The surface this binder covers runs across several strands of its target, where aromatic side chains lie beside arginines, and extends to a helix and both ends of the chain. The target is a DUF3168 domain-containing protein from Micromonosporaceae. Every structure and every effect on binding described here is a computational prediction, not an experimental measurement.

The target's sequence is: MATEYTYYSAADLTTDRLRSLVAASLAGAATSDGTVVREGLSAFAWRVDPGEEATAPTLFGFEHRVTVRFRFSSVRPDLEEHNTALMVGAVLALVDRTGADSVLLFNGEEAVLQSAGGAASFAAQWEDWQSMPEVSALMSGRQVSVLAQPLL

The starting minibinder, 70 residues long, is: MEVKLITKEEAKKYRKKYKDDDDNNVEFEPVEIKGKLVGLLFIYKDAPISQAEEVSKKISKIKKEIVKLN

This is the structural model for those sequences.
């Protein structure tokens, strides 16, 4: 199973606006089908339809307005740290720009980053945040705490 | 796309089985009823990431049917 992260947010963004922000943050290329692509990482972002809610936003207590899916190549572990930092950077940019409640899930299950009240909190229990220097650099000035894991 | 409702314990076994699968064909979506997590949908998909929205809509519909029956 290749690594995927899913970002759910209450941000009031259109699909086009969301994809533009993600493409800029990842320094990636938008393809004709709307996927944002860079070496070893792809992202697909959309504004959800009414009634198209995933379970996680409900359990974390925010309205599900947008989703971003990040998919990592399993055959490029040499890029994993850098691409993880770019993904985290994209999530932080969305949090900072929108102030919306949100959650980033590893494999759709484990919360590794959450935002509430416009503030991002990194999961203290997520080993990758401590073992990846490029990501640790992005955590400066951010909260680090034990996040609720209602999906585990 | 094949979809199966499984327990959390079964999901641990499925995650181990597909741990090194390179094609991103496996997804898990939690199912909640009345604020309680009752299981996960195991989703085997052969779909590019560009179809994630369509897959998510199909999953949402399946979840609603499960909730409706319980």
């Amino acid at each position: 199973m290749a690594t995927e992260y899913t970002y759910y947010s209450a941000a009031d963004l259109t699909t086009d606006r969301l994809r533009s922000l993600v493409a800029a943050s990842l320094a990636g290329a938008a393809t004709s089908d709307g996927t944002v692509v860079r070496e070893g990482l792809s992202a697909f972002a959309w504004r959800v339809d009414p009634g198209e809610e995933a379970t996680a936003p409900t359990l974390f207590g925010f309205e599900h307005r947008v989703t971003v899916r990040f998919r990592f190549s399993s055959v490029r572990p040499d890029l994993e740290e850098h691409n993880t930092a770019l993904m985290v950077g994209a999530v932080l940019a969305l949090v900072d720009r929108t102030g919306a409640d949100s959650v980033l899930l590893f494999n759709g299950e484990e919360a590794v980053l959450q935002s509430a009240g416009g503030a991002a909190s990194f999961a203290a229990q997520w080993e990758d945040w401590q073992s990846m220097p490029e990501v640790s650099a992005l955590m400066s000035g951010r909260q680090v705490s034990v996040l609720a894991q209602p999906l585990l | 796309m094949e979809v199966k409702l499984i327990t959390k314990e079964e999901a641990k076994k499925y995650r181990k089985k597909y741990k090194d699968d390179d094609d991103n064909n496996v997804e898990f979506e939690p199912v909640e009823i009345k604020g309680k997590l009752v299981g996960l949908l195991f989703i085997y998909k052969d779909a590019p990431i560009s179809q994630a929205e369509e897959v998510s809509k199909k999953i949402s519909k399946i979840k609603k049917e499960i909730v409706k029956l319980n």

Each trial mutates the best binder so far, called the parent.

What happens with D20E and A52V, given that loop residue Asp20 grazes target Met1, and Ala52, in helix 2, rests against target Trp46? The modelled interaction gets much weaker, with no reliable placement of the binder. Valine may be too bulky here, although the loop mutation could also be responsible.

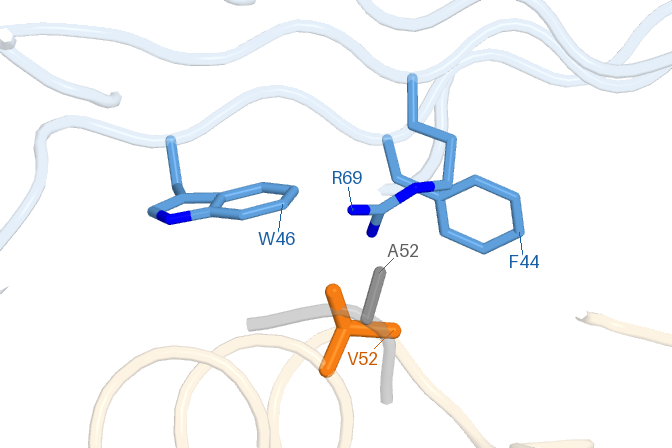
A52V near target Phe44, Trp46 and Arg69, with the old side chain gray, the new one orange and target residues blue. Dashes in these pictures mark polar contacts in a single prediction; the description keeps to bonds found in a majority of the models.

Tyr18, in helix 1, shares a backbone hydrogen bond with target Met1, while Glu53, in helix 2, touches target Trp46 near the acidic Asp49 and Glu52. How do Y18Q and E53I fare? The calculation strongly disfavors them and leaves the binding geometry uncertain. Any relief of charge repulsion is apparently outweighed, perhaps by losing the tyrosine ring.

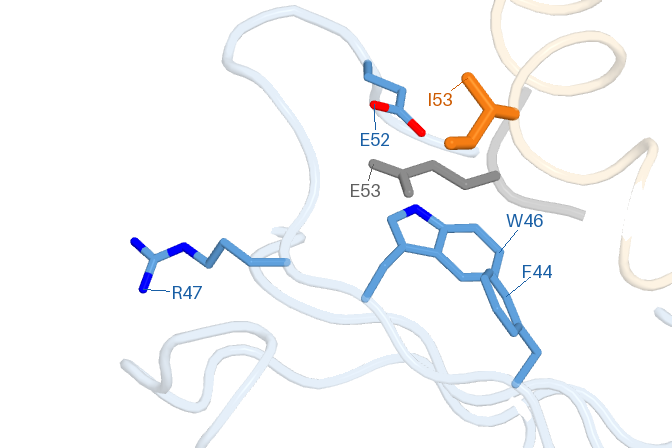
E53I, overlaid on the parent's pose, near target Phe44, Trp46, Arg47 and Glu52.

What of N24S with S56K? Asn24, in strand 1, hydrogen-bonds to the backbone of target Ala2 and touches Arg71; Ser56, in helix 2, bonds to target Glu52. This variant is predicted to bind far worse. Without a trustworthy model of its contacts, neither mutation can be singled out.

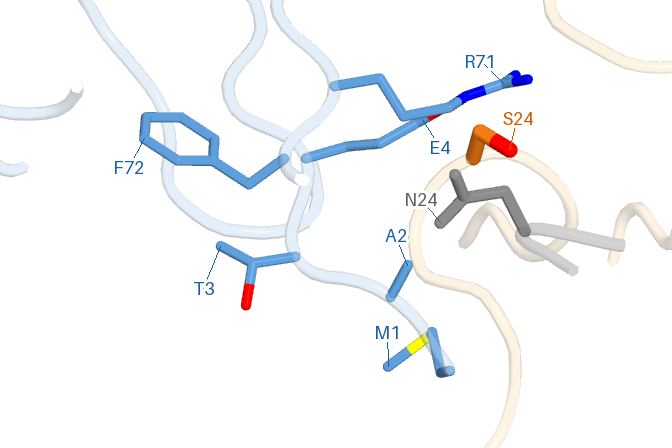
N24S, overlaid on the parent's pose, near target Met1, Ala2 and Arg71.

Loop residue Asp21 makes a backbone hydrogen bond with target Met1, and Val31, in strand 1, brushes target Thr55. What follows from D21Q and V31L? They are predicted to destabilize the complex greatly, and no clear arrangement emerges. The old contacts offer little explanation.

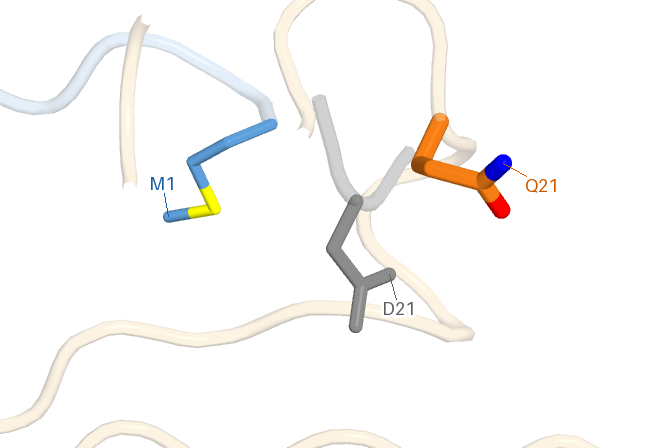
D21Q beside target Met1.

Suppose D21L and N24F replace that same aspartate by target Met1 and the asparagine by target Ala2 and Arg71: what then? By the model, the design is far less likely to bind, and its position is unresolved. Phenylalanine cannot make asparagine's side-chain hydrogen bonds and may crowd this spot.

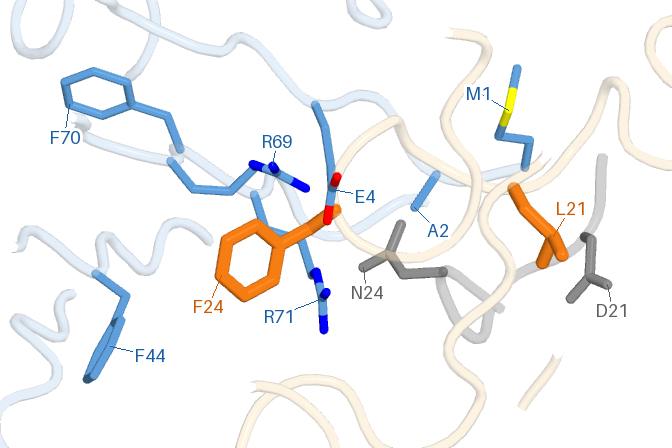
N24F and D21L, overlaid on the parent's pose, near target Met1, Ala2, Arg69 and Arg71.

Loop residue Asp22 hydrogen-bonds to target Ser74, as the binder's Ser56 does to target Glu52. What do D22Y and S56A do? The modelled interaction becomes far weaker, with no dependable structure. Both trials that replace Ser56 fare badly, hinting that its hydroxyl matters, but each includes another mutation.

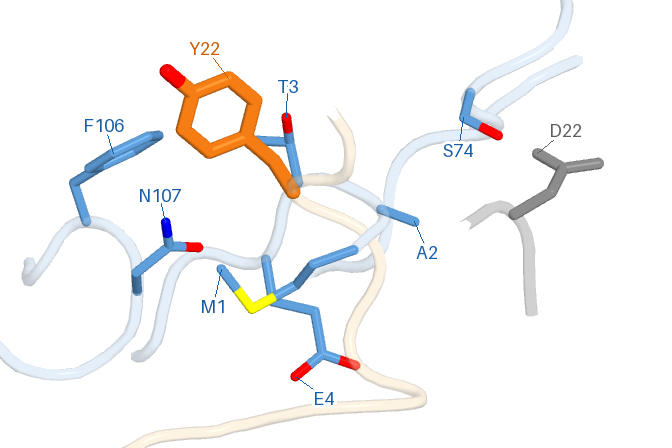
D22Y, overlaid on the parent's pose, near target Met1, Ala2, Ser74 and Asn107.

How does helix 2 respond to K57Y and K64H? Lys57 forms a salt bridge with target Asp49 and touches Glu52, while Lys64 bonds to the backbone of target Gly51. The pair is heavily disfavored by the calculation, which cannot place the binder with confidence. Removing positive charge opposite an acidic loop is a plausible cause.

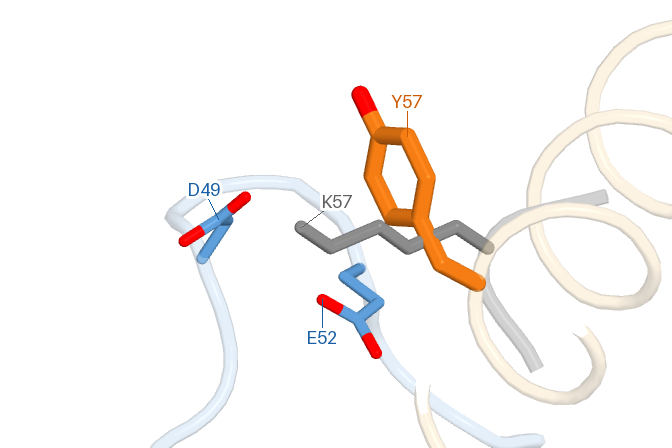
K57Y, overlaid on the parent's pose, beside target Asp49 and Glu52.

In strand 1, Asn24 meets target Ala2 and Arg71, while Pro30 lies against target Thr55 and Leu151, its backbone bonded to the threonine. What comes of N24S with P30L? This design is predicted to bind far better and becomes the parent.

Leu30 keeps the backbone bond and nestles against target Pro150 and Leu151, while Ser24 only skims target Met1 and Ala2. The binder's Asp22 gains contacts with target Ala2, Arg71 and Ser73, though its Lys8 and Leu37 let go of the target's tail. Leucine probably suits that nonpolar tail, but the loop also settles differently, so the credit stays with the pair. Serine at 24 is evidently tolerable, which casts suspicion on S56K in the earlier trial.

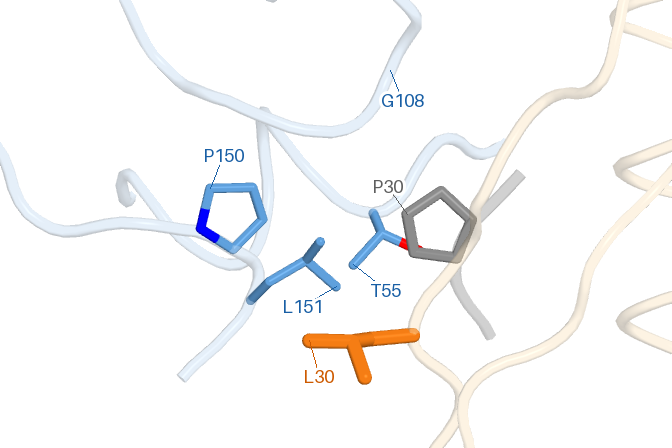
P30L among target Thr55, Gly108, Pro150 and Leu151.

Phe28, in strand 1, touches target Glu109 and Leu151, whereas Leu41, in strand 2, has no consistent partner on the target. Where do F28Y and L41W lead? The modelled interaction gets stronger, and both are carried forward. Tyr28 lies against target Glu109, Trp41 just reaches it, and the binder's Asp22 loses touch with target Ser73. These contacts hardly explain the gain, though aromatic rings bearing polar groups may suit a partly charged surface.

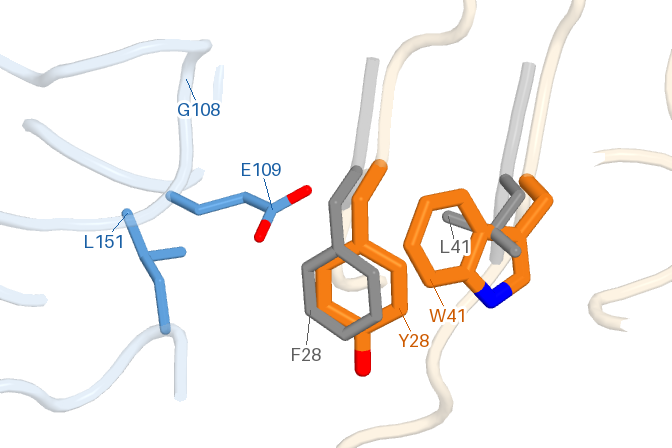
F28Y and L41W near target Gly108, Glu109 and Leu151.

What is the effect of V26E and P48G, where Val26 in strand 1 lightly touches target Met1 and loop residue Pro48 grazes target Arg71? Predicted binding is much worse, with no settled pose. Glycine may loosen the approach to helix 2, and glutamate is less suited to a strand than valine.

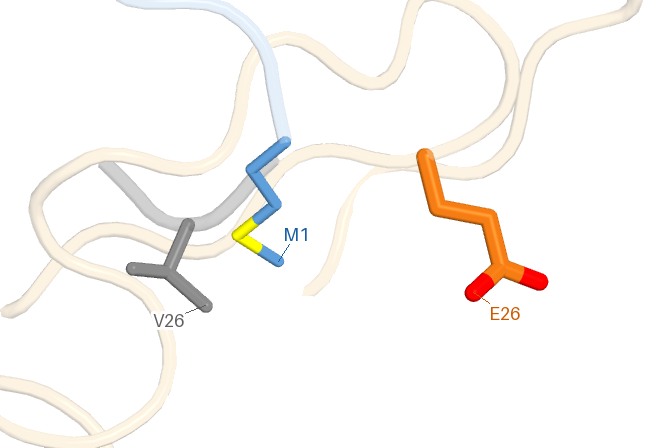
V26E, overlaid on the parent's pose, beside target Met1.

In the binder's loops, Asp21 now skims target Met1 and Ala2, and the backbone of Ala47 bonds to target Arg71. How do D21G and A47K turn out? They are predicted to destabilize the complex severely, leaving the new contacts uncertain. Lysine might repel the arginine. Also, glutamine, leucine and glycine at 21 all appear in disfavored pairs, so aspartate may help shape its loop.

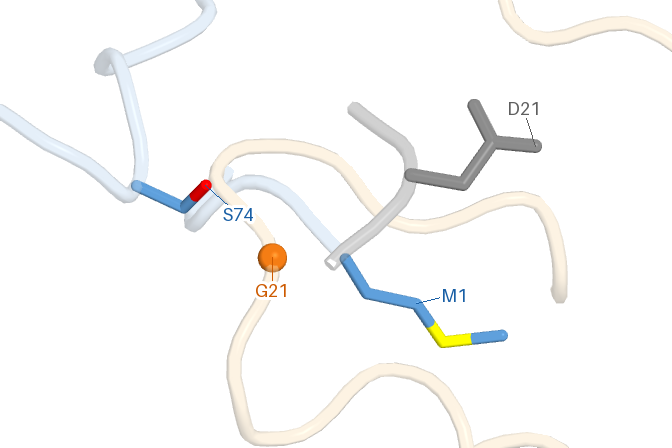
D21G, overlaid on the parent's pose, near target Met1 and Ser74.

Tyr14, in helix 1, has a glancing contact with target Met1, as the binder's Trp41 has with target Glu109. What should we expect from Y14F and W41F? The model finds this variant much less likely to bind and gives it no firm position. Both mutations remove a hydrogen-bond donor, but such light contacts leave the size of the loss unexplained.

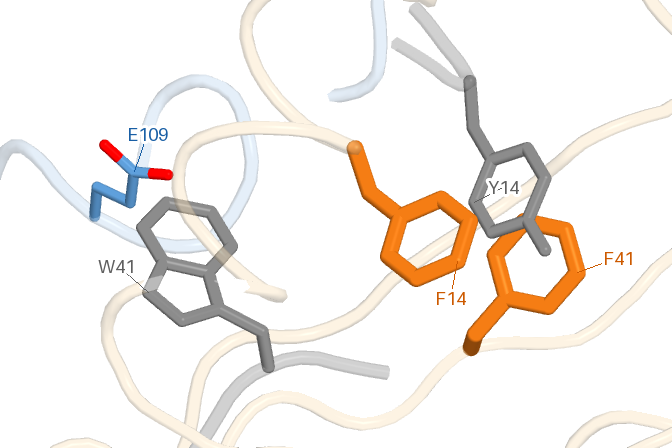
W41F and Y14F, overlaid on the parent's pose, with target Glu109.

And D22R with I49L? Loop residue Asp22 hydrogen-bonds to target Ala2, Ser74 and Arg71, while Ile49, in helix 2, sits among target Thr35, Ser42, Ala43, Phe44, Arg69 and Arg71. The calculation strongly disfavors the pair.

Arg22 retains only the backbone bond to target Arg71, and Leu49 misses target Thr35. The binder's Leu30, Ser50 and Ala52 lose some packing too, although its Glu29 gains hydrogen bonds to target Thr55. A short acid and a β-branched side chain probably fit these sites more closely, but their contributions cannot be separated.

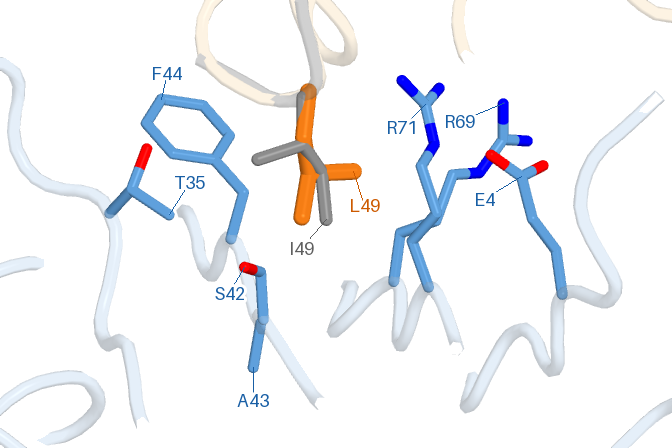
I49L among target Thr35, Ser42, Ala43, Phe44, Arg69 and Arg71.

Glu27, in strand 1, forms a salt bridge with target Arg69, and Ala52, in helix 2, touches that arginine and target Trp46. Which way do E27L and A52N move things? The modelled interaction gets weaker, so the parent stays. Leu27 meets target Asn107 and Asn52 keeps target Trp46, while the binder's Asp22 trades target Ala2 for Ser73. Both mutated positions give up the arginine, which may account for the decline.

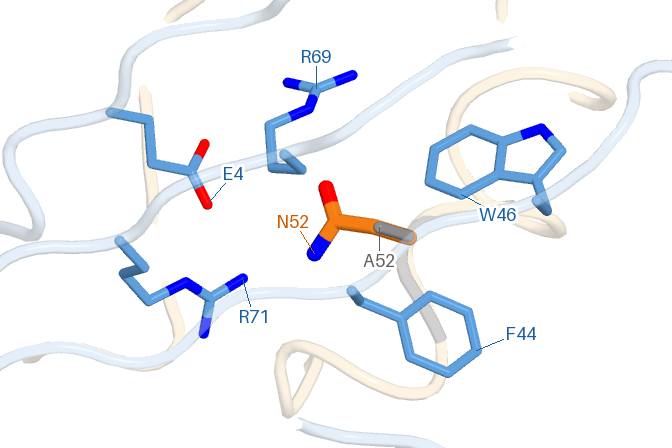
A52N near target Phe44, Trp46, Arg69 and Arg71.

What about I43M and S50L? Ile43, in strand 2, brushes target Met1; Ser50, in helix 2, hydrogen-bonds to target Asp33 and touches Phe44. The variant is predicted to bind far worse. Met43 makes no lasting contact, Leu50 scarcely reaches target Asp33, and the binder's Ile49 loses target Thr35, although its Ala52 gains target Phe44. Leucine cannot replace serine's hydrogen bond, a likely part of the cost.

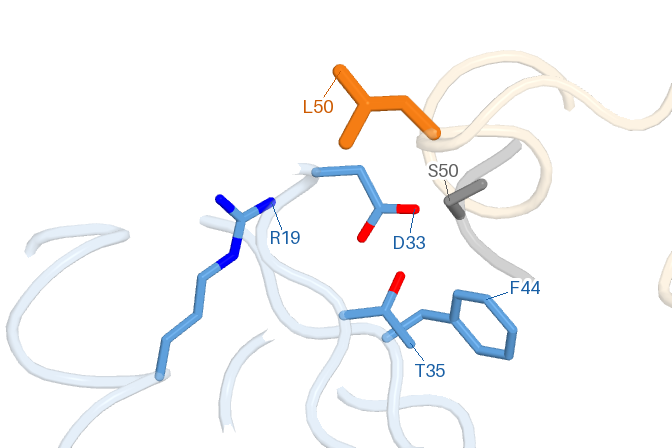
S50L near target Arg19, Asp33, Thr35 and Phe44.

Arg15, in helix 1, pairs with the charge of target Glu109 and touches Met1, to which the binder's loop residue Lys19 bonds backbone to backbone. What results from R15V and K19Y? Binding becomes far less likely, by the model, and no convincing complex forms. Valine cannot supply the salt bridge, which may matter, though the tyrosine could also disturb the loop.

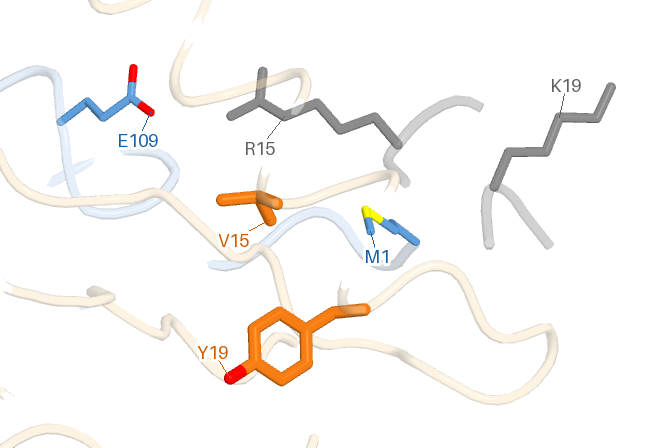
R15V and K19Y, overlaid on the parent's pose, near target Met1 and Glu109.

Ser24, in strand 1, only grazes target Met1, and loop residue Ala47 bonds through its backbone to target Arg71. What do S24V and A47S bring? They are predicted to stabilize the complex, and both are kept.

Val24 packs against target Met1, and Ser47 preserves the backbone bond. The binder's Asp21 regains its backbone bond with target Met1, its Leu30 reaches target Ala56, and its Ser60 bonds to target Glu52. In exchange, binder Asp22 and Asp23 lose links to target Arg71, and binder Asn25 leaves the methionine. Valine plausibly suits both the strand and its nonpolar neighbor, though the serine may contribute.

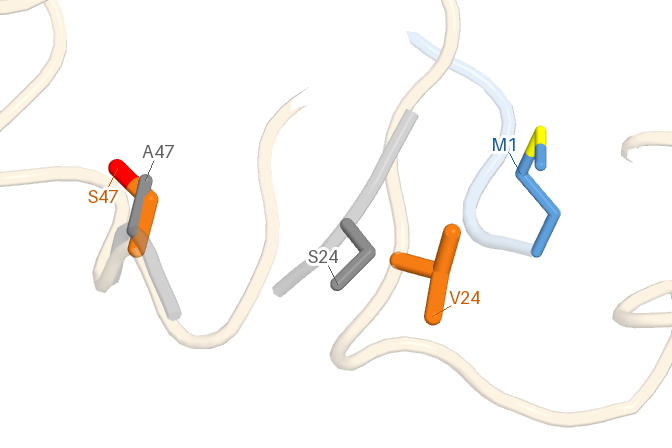
S24V and A47S with target Met1.

That design is the best overall. It carries N24V, F28Y, P30L, L41W and A47S, is predicted to bind far better than the start, and has a confidently modelled interface.

Its sequence is: MEVKLITKEEAKKYRKKYKDDDDVNVEYELVEIKGKLVGLWFIYKDSPISQAEEVSKKISKIKKEIVKLN

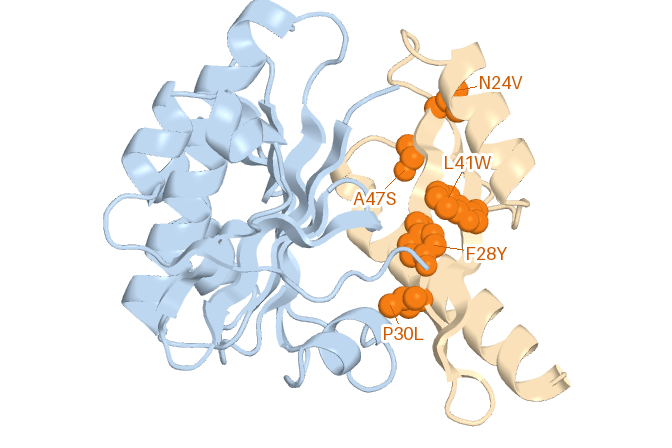
The final complex, with the target pale blue, the binder pale orange and side chains that differ from the start as orange spheres.

What, then, does this target want from a binder? Mutations come in pairs throughout, so preferences at single positions are inferences. Over the target's strands, the predictions favor a close fit from helix 2: branched, nonpolar Ile49 beside target Phe44, small, polar Ser50 bonded to target Asp33, and compact Ala52 against target Trp46. Around these they favor complementary charges, with binder Glu27 facing target Arg69, binder Arg15 facing target Glu109, and binder Lys57 and Lys64 facing target Asp49 and Glu52.

At the target's C-terminal tail, the predictions favor large nonpolar or aromatic side chains. In the final model, binder Leu30 spans target Thr55, Ala56, Pro150 and Leu152, binder Tyr28 hydrogen-bonds to the tail's backbone, and binder Trp41 covers target Glu109 and Leu151. At the N-terminus they favor a loop that holds target Met1 by backbone bonds, with binder Asp22 linking target Ala2 and Ser74, and valines at binder positions 24 and 26 against the methionine.

The calculation disfavors pairs of mutations that remove those salt bridges, enlarge the binder's small residues at 50 and 52, or replace its Asp21, Asp22 or Ser56. Even binder residues that hardly touch the target deserve caution, since they may support the shape that the rest of the interface needs.